The target was a flavin oxidoreductase from Bacteroidota, or possibly one domain of it, with this sequence: MERFYRRDFINTLSGVRNAHLLGTLSYKKVPNLGLFNSVTHIGATPPHLGFIMRPLTVPRQTYHNIKAQGHFTLNQVTLGTYQQAHQASAKYEVDEPEFEAVGLTPYFSETHRAPYVAESPIQIGLELAEEHHIKANGALFIVGKVVEIRLQSHLIADDGHIRMDAAQAVGVAGLDHYYRPEPIAQLPYPRPGQEDKILKPKNN

The starting design was a minibinder of 76 residues: SRRLRRRAAVRLRDGGTLVVSADEPGETITIGWVSDSDRERLRRAERRADRSVRELRRTDPERVAFLERIARGLAR

Predicted structure:
Amino acid sequence: MERFYRRDFINTLSGVRNAHLLGTLSYKKVPNLGLFNSVTHIGATPPHLGFIMRPLTVPRQTYHNIKAQGHFTLNQVTLGTYQQAHQASAKYEVDEPEFEAVGLTPYFSETHRAPYVAESPIQIGLELAEEHHIKANGALFIVGKVVEIRLQSHLIADDGHIRMDAAQAVGVAGLDHYYRPEPIAQLPYPRPGQEDKILKPKNN
Amino acid sequence: SRRLRRRAAVRLRDGGTLVVSADEPGETITIGWVSDSDRERLRRAERRADRSVRELRRTDPERVAFLERIARGLAR
Repeated sequence: MERFYRRDFINTLSGVRNAHLLGTLSYKKVPNLGLFNSVTHIGATPPHLGFIMRPLTVPRQTYHNIKAQGHFTLNQVTLGTYQQAHQASAKYEVDEPEFEAVGLTPYFSETHRAPYVAESPIQIGLELAEEHHIKANGALFIVGKVVEIRLQSHLIADDGHIRMDAAQAVGVAGLDHYYRPEPIAQLPYPRPGQEDKILKPKNN
Repeated sequence: SRRLRRRAAVRLRDGGTLVVSADEPGETITIGWVSDSDRERLRRAERRADRSVRELRRTDPERVAFLERIARGLAR
């Protein structure tokens, strides 16, 4: 049996997840970068996102940067950047210039003080809002308030949704299995008593 | 002008301001959700939006209309 059989099995149970690069800035103004696959929707009014950070059994530069600065970025990983994003999950030294090491470019806007990933077509600027300790295993749930979004304008559909396929967004299962999602359908709003609009669409 | 800034910025019911601007050059737009209590961020976002609209009005008025539609859509 493989040395990591249980880890690989359990890590894939949550399915194909989104992939984001998390940008932070150290006290010494060194940009830091990490790959996260647990970014989740919290709410739209006002906009908040959250993510899981592994237990602080060792010092984590990303956590220290977020606590010290109060701001960070989340950057969509794409077909063109997933290899660089994967390499960013390696254990670099404290204050090593990770953007350069993986071939990505930090960008600082006029209004947000954490580095975006310039190569990402969807860049999200956040302020630290909440931190929750998960008693089950010591993981942390970090909640960020969305204060800035930078994206390519052609990605925004007429109804306001962001076209993930046009963004070439990728997903990841476990630690290292990358997927290119294909859109299947946009379904109508579901209502009780109208099940056939979804389950038996008209065939004319 | 004050009317021009209002086209790219919308006050939200919760007291914050939504500011939409275009980055130069390219297709990137910036959408800011700025609390009224964050005066420094609001000032910077408003200057960016004013500069963006002023430059585009002469060269790409359809882009200004697009920024305004995005701001209205996100504000409801």

The site centered on the target strand running through Val147, Ile149 and Leu151. The binder's third strand paired with it through backbone hydrogen bonds that continued to target Ser153. Arginines on the binder's second helix reached target Glu110, Thr111, Glu127 and Glu148, while its third helix lay against target Ser153 and Ile156. From the second strand, binder Asp23 formed a salt bridge with target Arg150.

All structures and binding outcomes came from computed models of the complex, not from measurement. Each trial was compared with the working design, meaning the best design found up to that point.

Trial 1 made the edit Ala45→Lys in the second helix, where alanine had only grazed target Thr111. Predicted binding was essentially unchanged, so the edit was not kept. The lysine formed a salt bridge with target Glu110, but an exposed ion pair may gain little once the costs of shedding water and ordering a flexible side chain are paid.

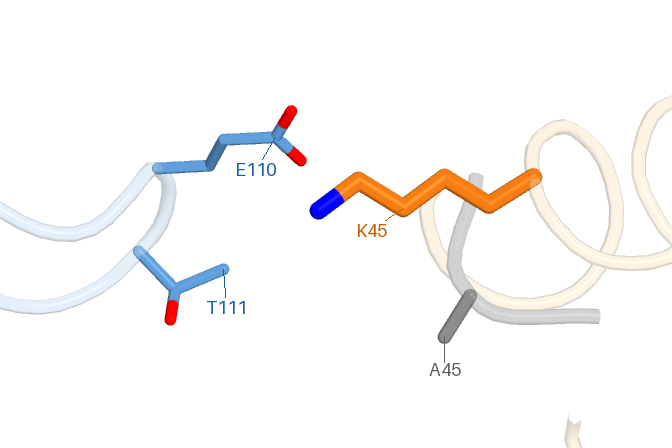
Ala45→Lys is shown near target Glu110 and Thr111, with the old binder laid onto the new pose, the old side chain gray, the new one orange and target residues blue. Throughout, dashed lines are the polar contacts of just the one model drawn; the text follows the consensus of the predictions, so the two can differ.

In trial 2, Arg48→His replaced a second-helix residue that packed against and hydrogen-bonded to target Thr111 and formed a salt bridge with Glu148. The variant ranked about level with the working design, which stayed as it was. Histidine instead lay against target Glu110 and hydrogen-bonded to it, suggesting either an even exchange or a position that contributed little.

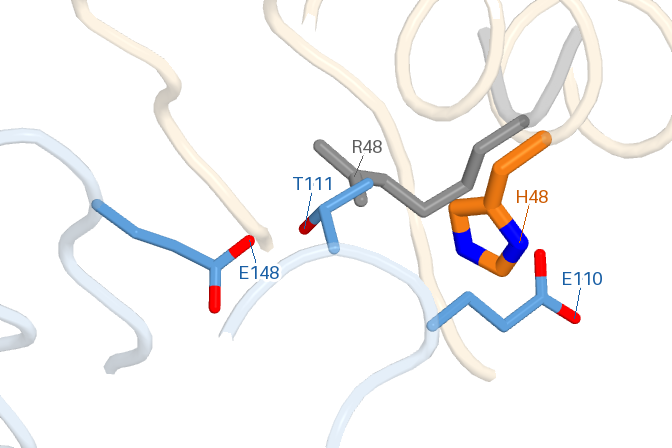
Arg48→His is shown with target Glu110, Thr111 and Glu148.

Trial 3 introduced Thr28→Arg in the third strand, where threonine rested against target Arg150. The modelled interaction got stronger, and the variant became the working design. Arginine hydrogen-bonded to target Gln123 and the backbone of Ser120, and packed against Arg150 and Leu151. Its long reach and hydrogen bond donors apparently outweighed any repulsion from the nearby positive charge of target Arg150.

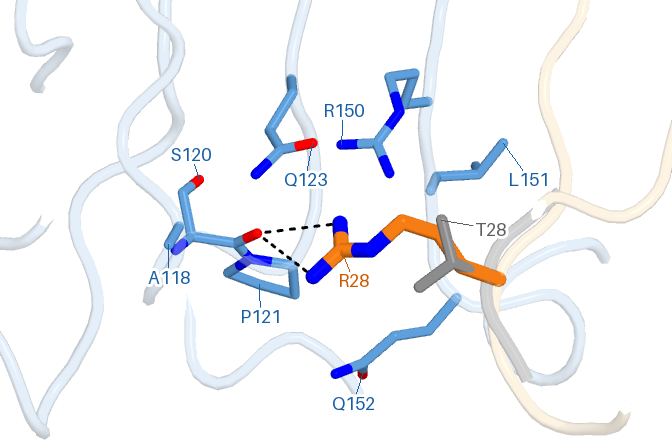
Thr28→Arg is shown among target Ala118, Ser120, Pro121, Gln123, Arg150, Leu151 and Gln152.

Farther along that strand, trial 4 tested Trp33→Phe. Tryptophan had packed against target Pro47 and Val147 while pairing with the Val147 backbone. This edit came out ahead in the prediction and was carried forward with Arg28. Phenylalanine preserved the backbone bond and the Pro47 contact but packed against target Ile149 in place of Val147, so the smaller ring may have fitted this hydrophobic patch better. Binder Arg28 also shifted, trading its packing on target Arg150 for contact with Gln152 and a hydrogen bond to the Ala118 backbone.

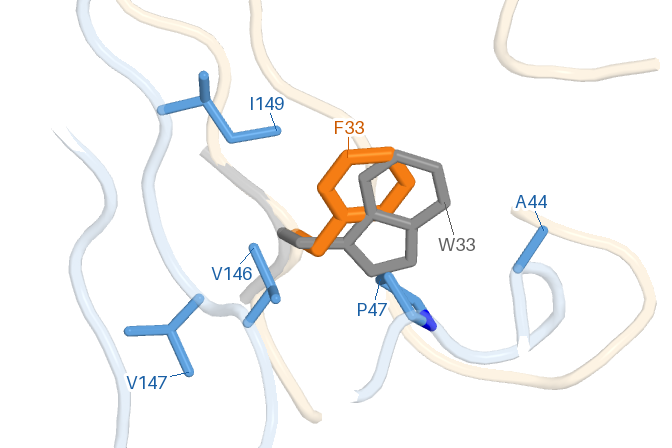
Trp33→Phe is shown with target Ala44, Pro47, Val146, Val147 and Ile149.

In trial 5, Ile29→Val shortened a third-strand residue that met target Leu151 through both backbone pairing and packing. The ranking hardly moved, and isoleucine stayed. Valine made the same contacts, probably because it too is hydrophobic, β-branched and well suited to a strand.

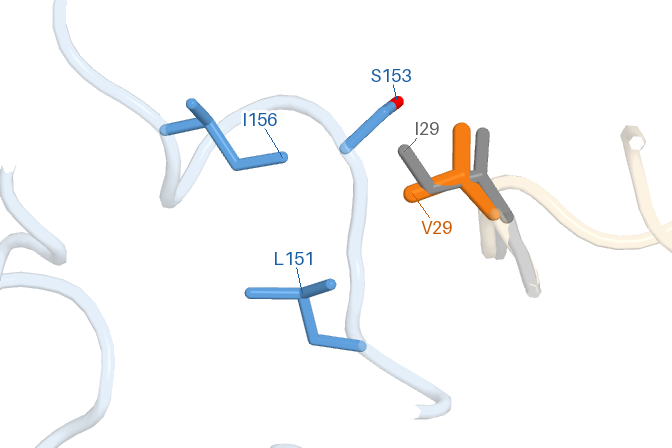
Ile29→Val is shown beside target Leu151, Ser153 and Ile156.

Trial 6 made the edit Leu42→Gln at a second-helix position with no consistent target contact. Predicted binding was greatly reduced, and leucine was retained. Glutamine did not engage the target either, but its neighbors lost interactions: binder Arg41 no longer packed on target Thr111 or hydrogen-bonded to His112, and binder Arg44 released the backbone of target Glu110. Leucine may have positioned the helix through hydrophobic packing within the binder.

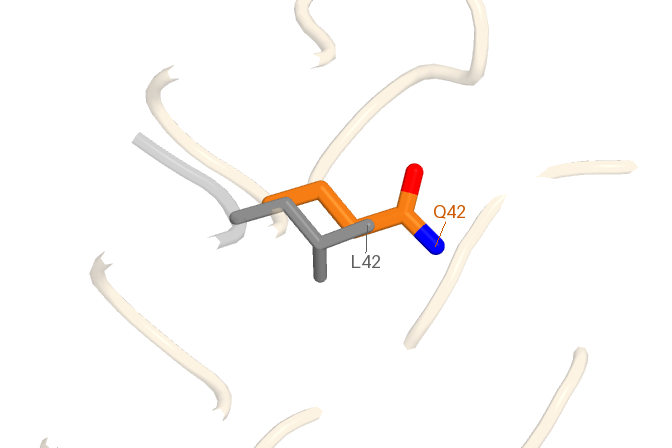
Leu42→Gln is shown with no target residue near enough to draw.

Trial 7 tested Asp23→His, at the second-strand residue salt-bridged to target Arg150. By the model, the variant was far less likely to bind, and it was discarded. Histidine only brushed Arg150, and the missing negative charge was a likely cause. Other losses included the packing of binder Asp14 on target Thr45 and hydrogen bonds from binder Glu27 to target Ser153 and from binder Arg41 to target His112.

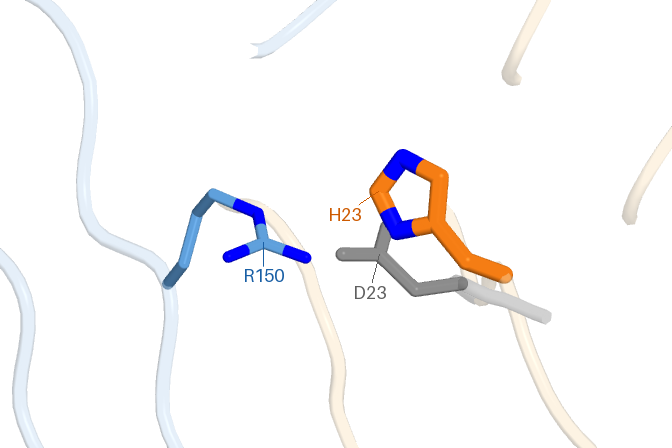
Asp23→His is shown beside target Arg150.

In trial 8, Ile70→Val trimmed a third-helix side chain that lay against target Ile156. The modelled interaction was about as strong as before, and the edit was not adopted. Valine scarcely reached Ile156, but binder Phe66 now packed against that residue and perhaps compensated.

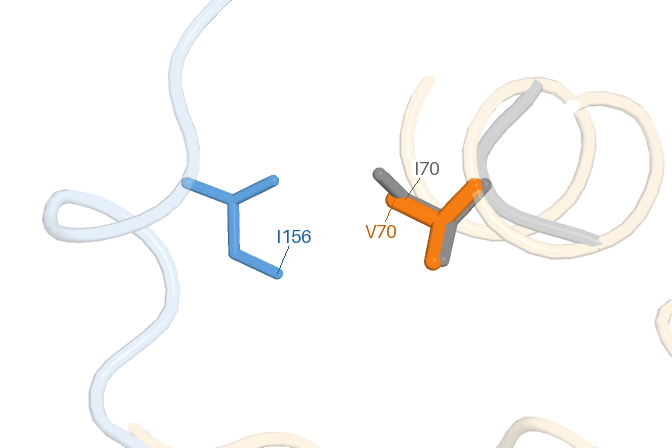
Ile70→Val is shown beside target Ile156.

Trial 9 added a side chain to the third strand with Gly32→Asn, where glycine made only faint contact with target Val147 and Glu148. The prediction was a near tie, so glycine remained. Asparagine hydrogen-bonded to the Val147 backbone and to Glu148, which it also packed against. These gains may have been offset elsewhere, since binder Phe33 lost its packing on target Ile149, binder Arg41 lost its bond to target His112, and binder Asp38 approached the like charge of target Glu127.

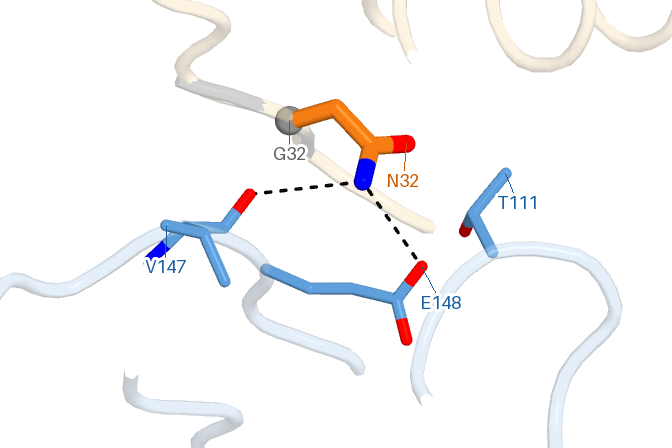
Gly32→Asn is shown with target Thr111, Val147 and Glu148.

Trial 10 returned to the salt-bridge partner of target Arg150 with Asp23→Ser. This variant ranked lower and was set aside. Serine made little contact with Arg150, although the backbone of binder Glu24 gained a hydrogen bond to it. That bond seemed an incomplete substitute for the charged pair.

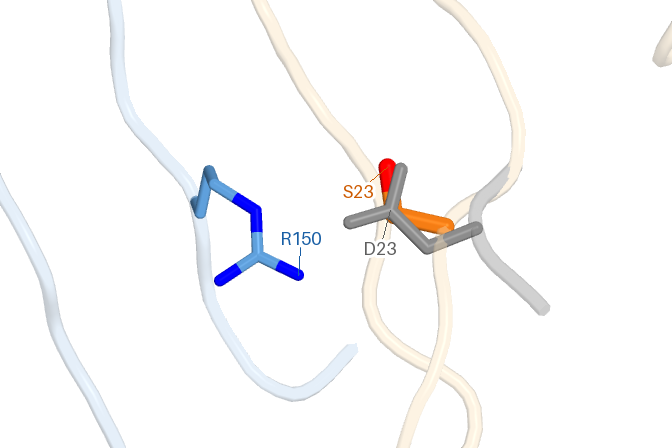
Asp23→Ser is shown beside target Arg150.

In trial 11, Asp14→Thr altered a binder loop residue that rested on target Thr45. The modelled interaction got weaker, and aspartate stayed. Threonine still packed against Thr45, so the local contact did not explain the result. The cause may have been indirect: binder Phe33 lost its packing on target Ile149, binder Arg41 lost its bond to target His112, and binder Asp38 drew near target Glu127.

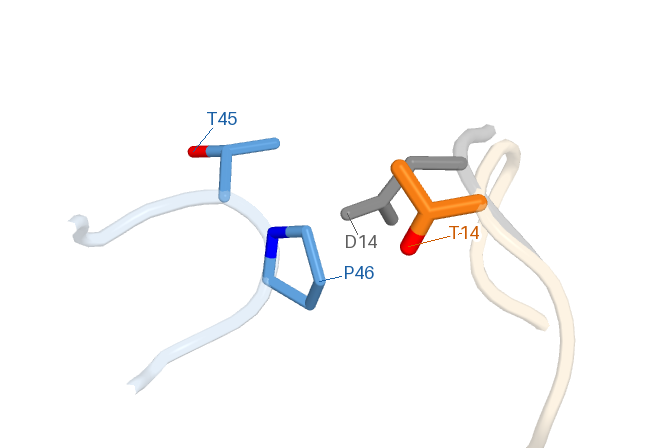
Asp14→Thr is shown with target Thr45 and Pro46.

Trial 12 tested Arg51→Phe in the second helix, where arginine formed a salt bridge with target Glu110. The edit came out behind in the prediction and was dropped. Phenylalanine found no lasting partner on the target, consistent with a need for positive charge beside this acidic loop residue. Elsewhere, binder Phe66 gained packing on target Ile156 while binder Phe33 lost it on target Ile149.

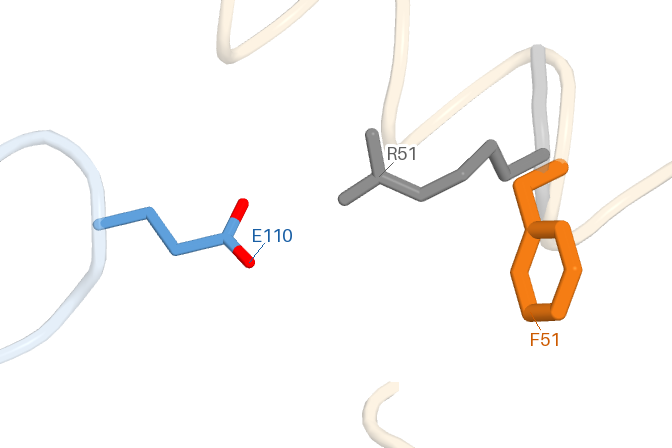
Arg51→Phe is shown beside target Glu110.

Trial 13 introduced Arg48→Leu. In the working design, this arginine by now only skimmed target Ser109, Glu110 and Thr111. Predicted binding stayed about the same, and the edit was not kept. Leucine packed against Glu110, while binder Arg41 lost its packing on target Thr111. Together with the histidine result, this suggested that position 48 did not depend on a positive charge.

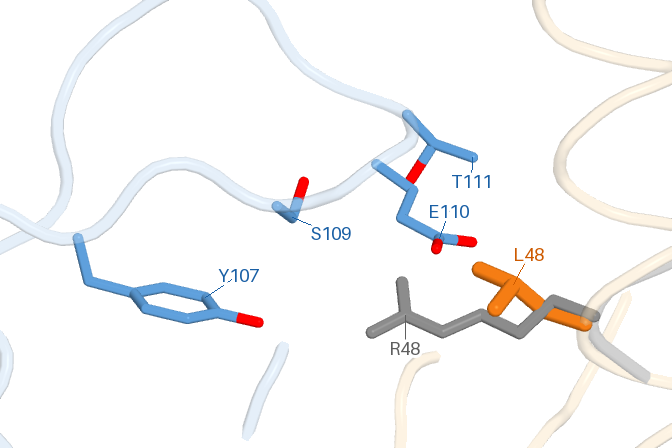
Arg48→Leu is shown with target Tyr107, Ser109, Glu110 and Thr111.

In trial 14, Arg63→Thr changed a third-helix residue left with only marginal contact to target Ser153. The variant ranked far lower, so arginine remained. Threonine had no persistent target contact, binder Asp14 came away from target Thr45, and binder Arg41 lost its interactions with target His112 and Val147. The small local change did not account for so large an effect, though a β-branched residue, which generally suits helices poorly, may have disturbed the binder's fold.

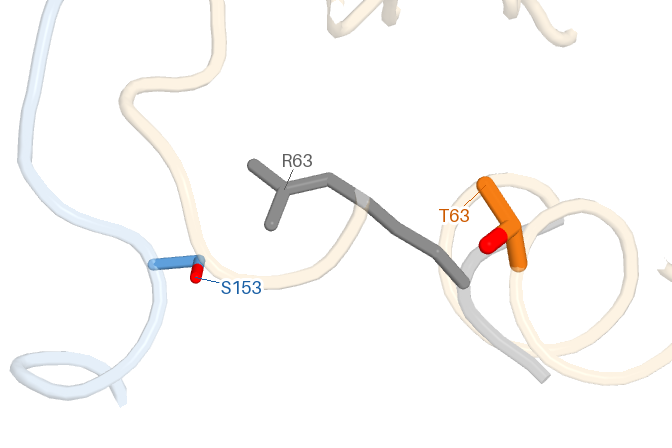
Arg63→Thr is shown beside target Ser153.

Trial 15 made the edit Arg28→Tyr in the third strand. Arginine had hydrogen-bonded to the backbones of target Ala118 and Ser120 and packed against Leu151 and Gln152. The modelled interaction became much weaker, and Arg28 was retained. Tyrosine kept the Ser120 bond and added packing on target Pro121 and Arg150, but lost the Ala118 bond, while binder Asp14 and Arg41 also lost contacts. Extra packing and relief from a like charge apparently could not replace arginine's flexible reach to the loop backbone.

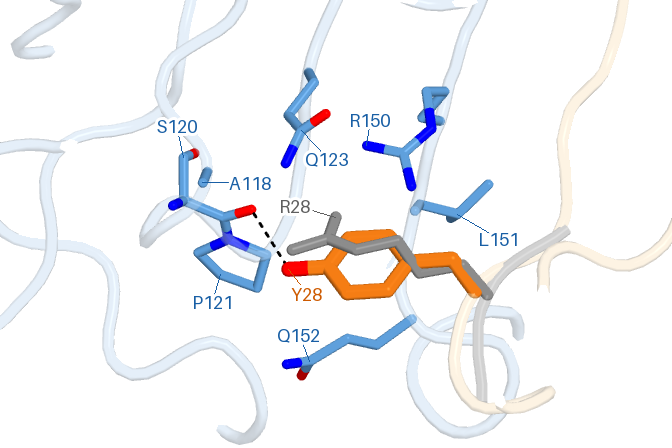
Arg28→Tyr is shown among target Ala118, Ser120, Pro121, Gln123, Arg150, Leu151 and Gln152.

Trial 16 tested Asp23→Ile, placing a hydrophobic side chain where aspartate paired with target Arg150. Predicted binding was sharply reduced, and the edit was discarded. Isoleucine stayed clear of the target. Binder Glu24 took over the salt bridge and hydrogen-bonded to target Tyr107, but binder Arg41 and Arg44 lost contacts with the target loop from Glu110 to His112. As with histidine and serine, the likely lesson was that the negative charge was needed at position 23 itself.

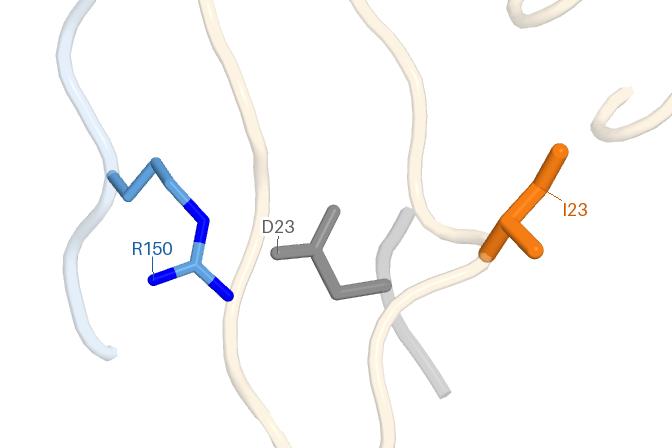
Asp23→Ile is shown beside target Arg150.

The best design overall carried Thr28→Arg and Trp33→Phe. It ranked far higher than the starting design, and its interface was predicted with confidence.

Its sequence was: SRRLRRRAAVRLRDGGTLVVSADEPGERITIGFVSDSDRERLRRAERRADRSVRELRRTDPERVAFLERIARGLAR

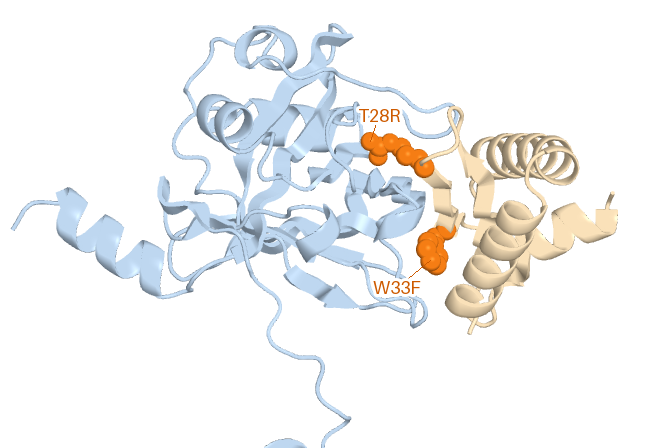
The whole final complex is shown with the target pale blue, the binder pale orange and the side chains that differ from the start as orange spheres.

Against this target, the predictions favored a binder whose residues 27, 29, 31 and 33 paired with the target backbone from Val147 to Ser153. On that framework, they preferred arginine at position 28 to reach the backbone of target Ala118 and Ser120, and phenylalanine over tryptophan at 33 to fit against target Pro47 and Ile149. They also favored aspartate at 23 opposite target Arg150 and arginine at 51 opposite target Glu110. Binder Arg41, salt-bridged to target Glu127, joined Arg44 in holding the target loop around Thr111, although neither was edited directly. Isoleucine and valine served about equally at binder positions 29 and 70, and the edits tried at 32, 45 and 48 made little difference despite new contacts.

The changes to avoid, by these predictions, were removing the charge at binder position 23 or 51, placing tyrosine at 28, and placing threonine at 14. Glutamine at 42 and threonine at 63 were also strongly disfavored, which suggested that Leu42 and Arg63 supported the interface while making little or no contact with the target themselves.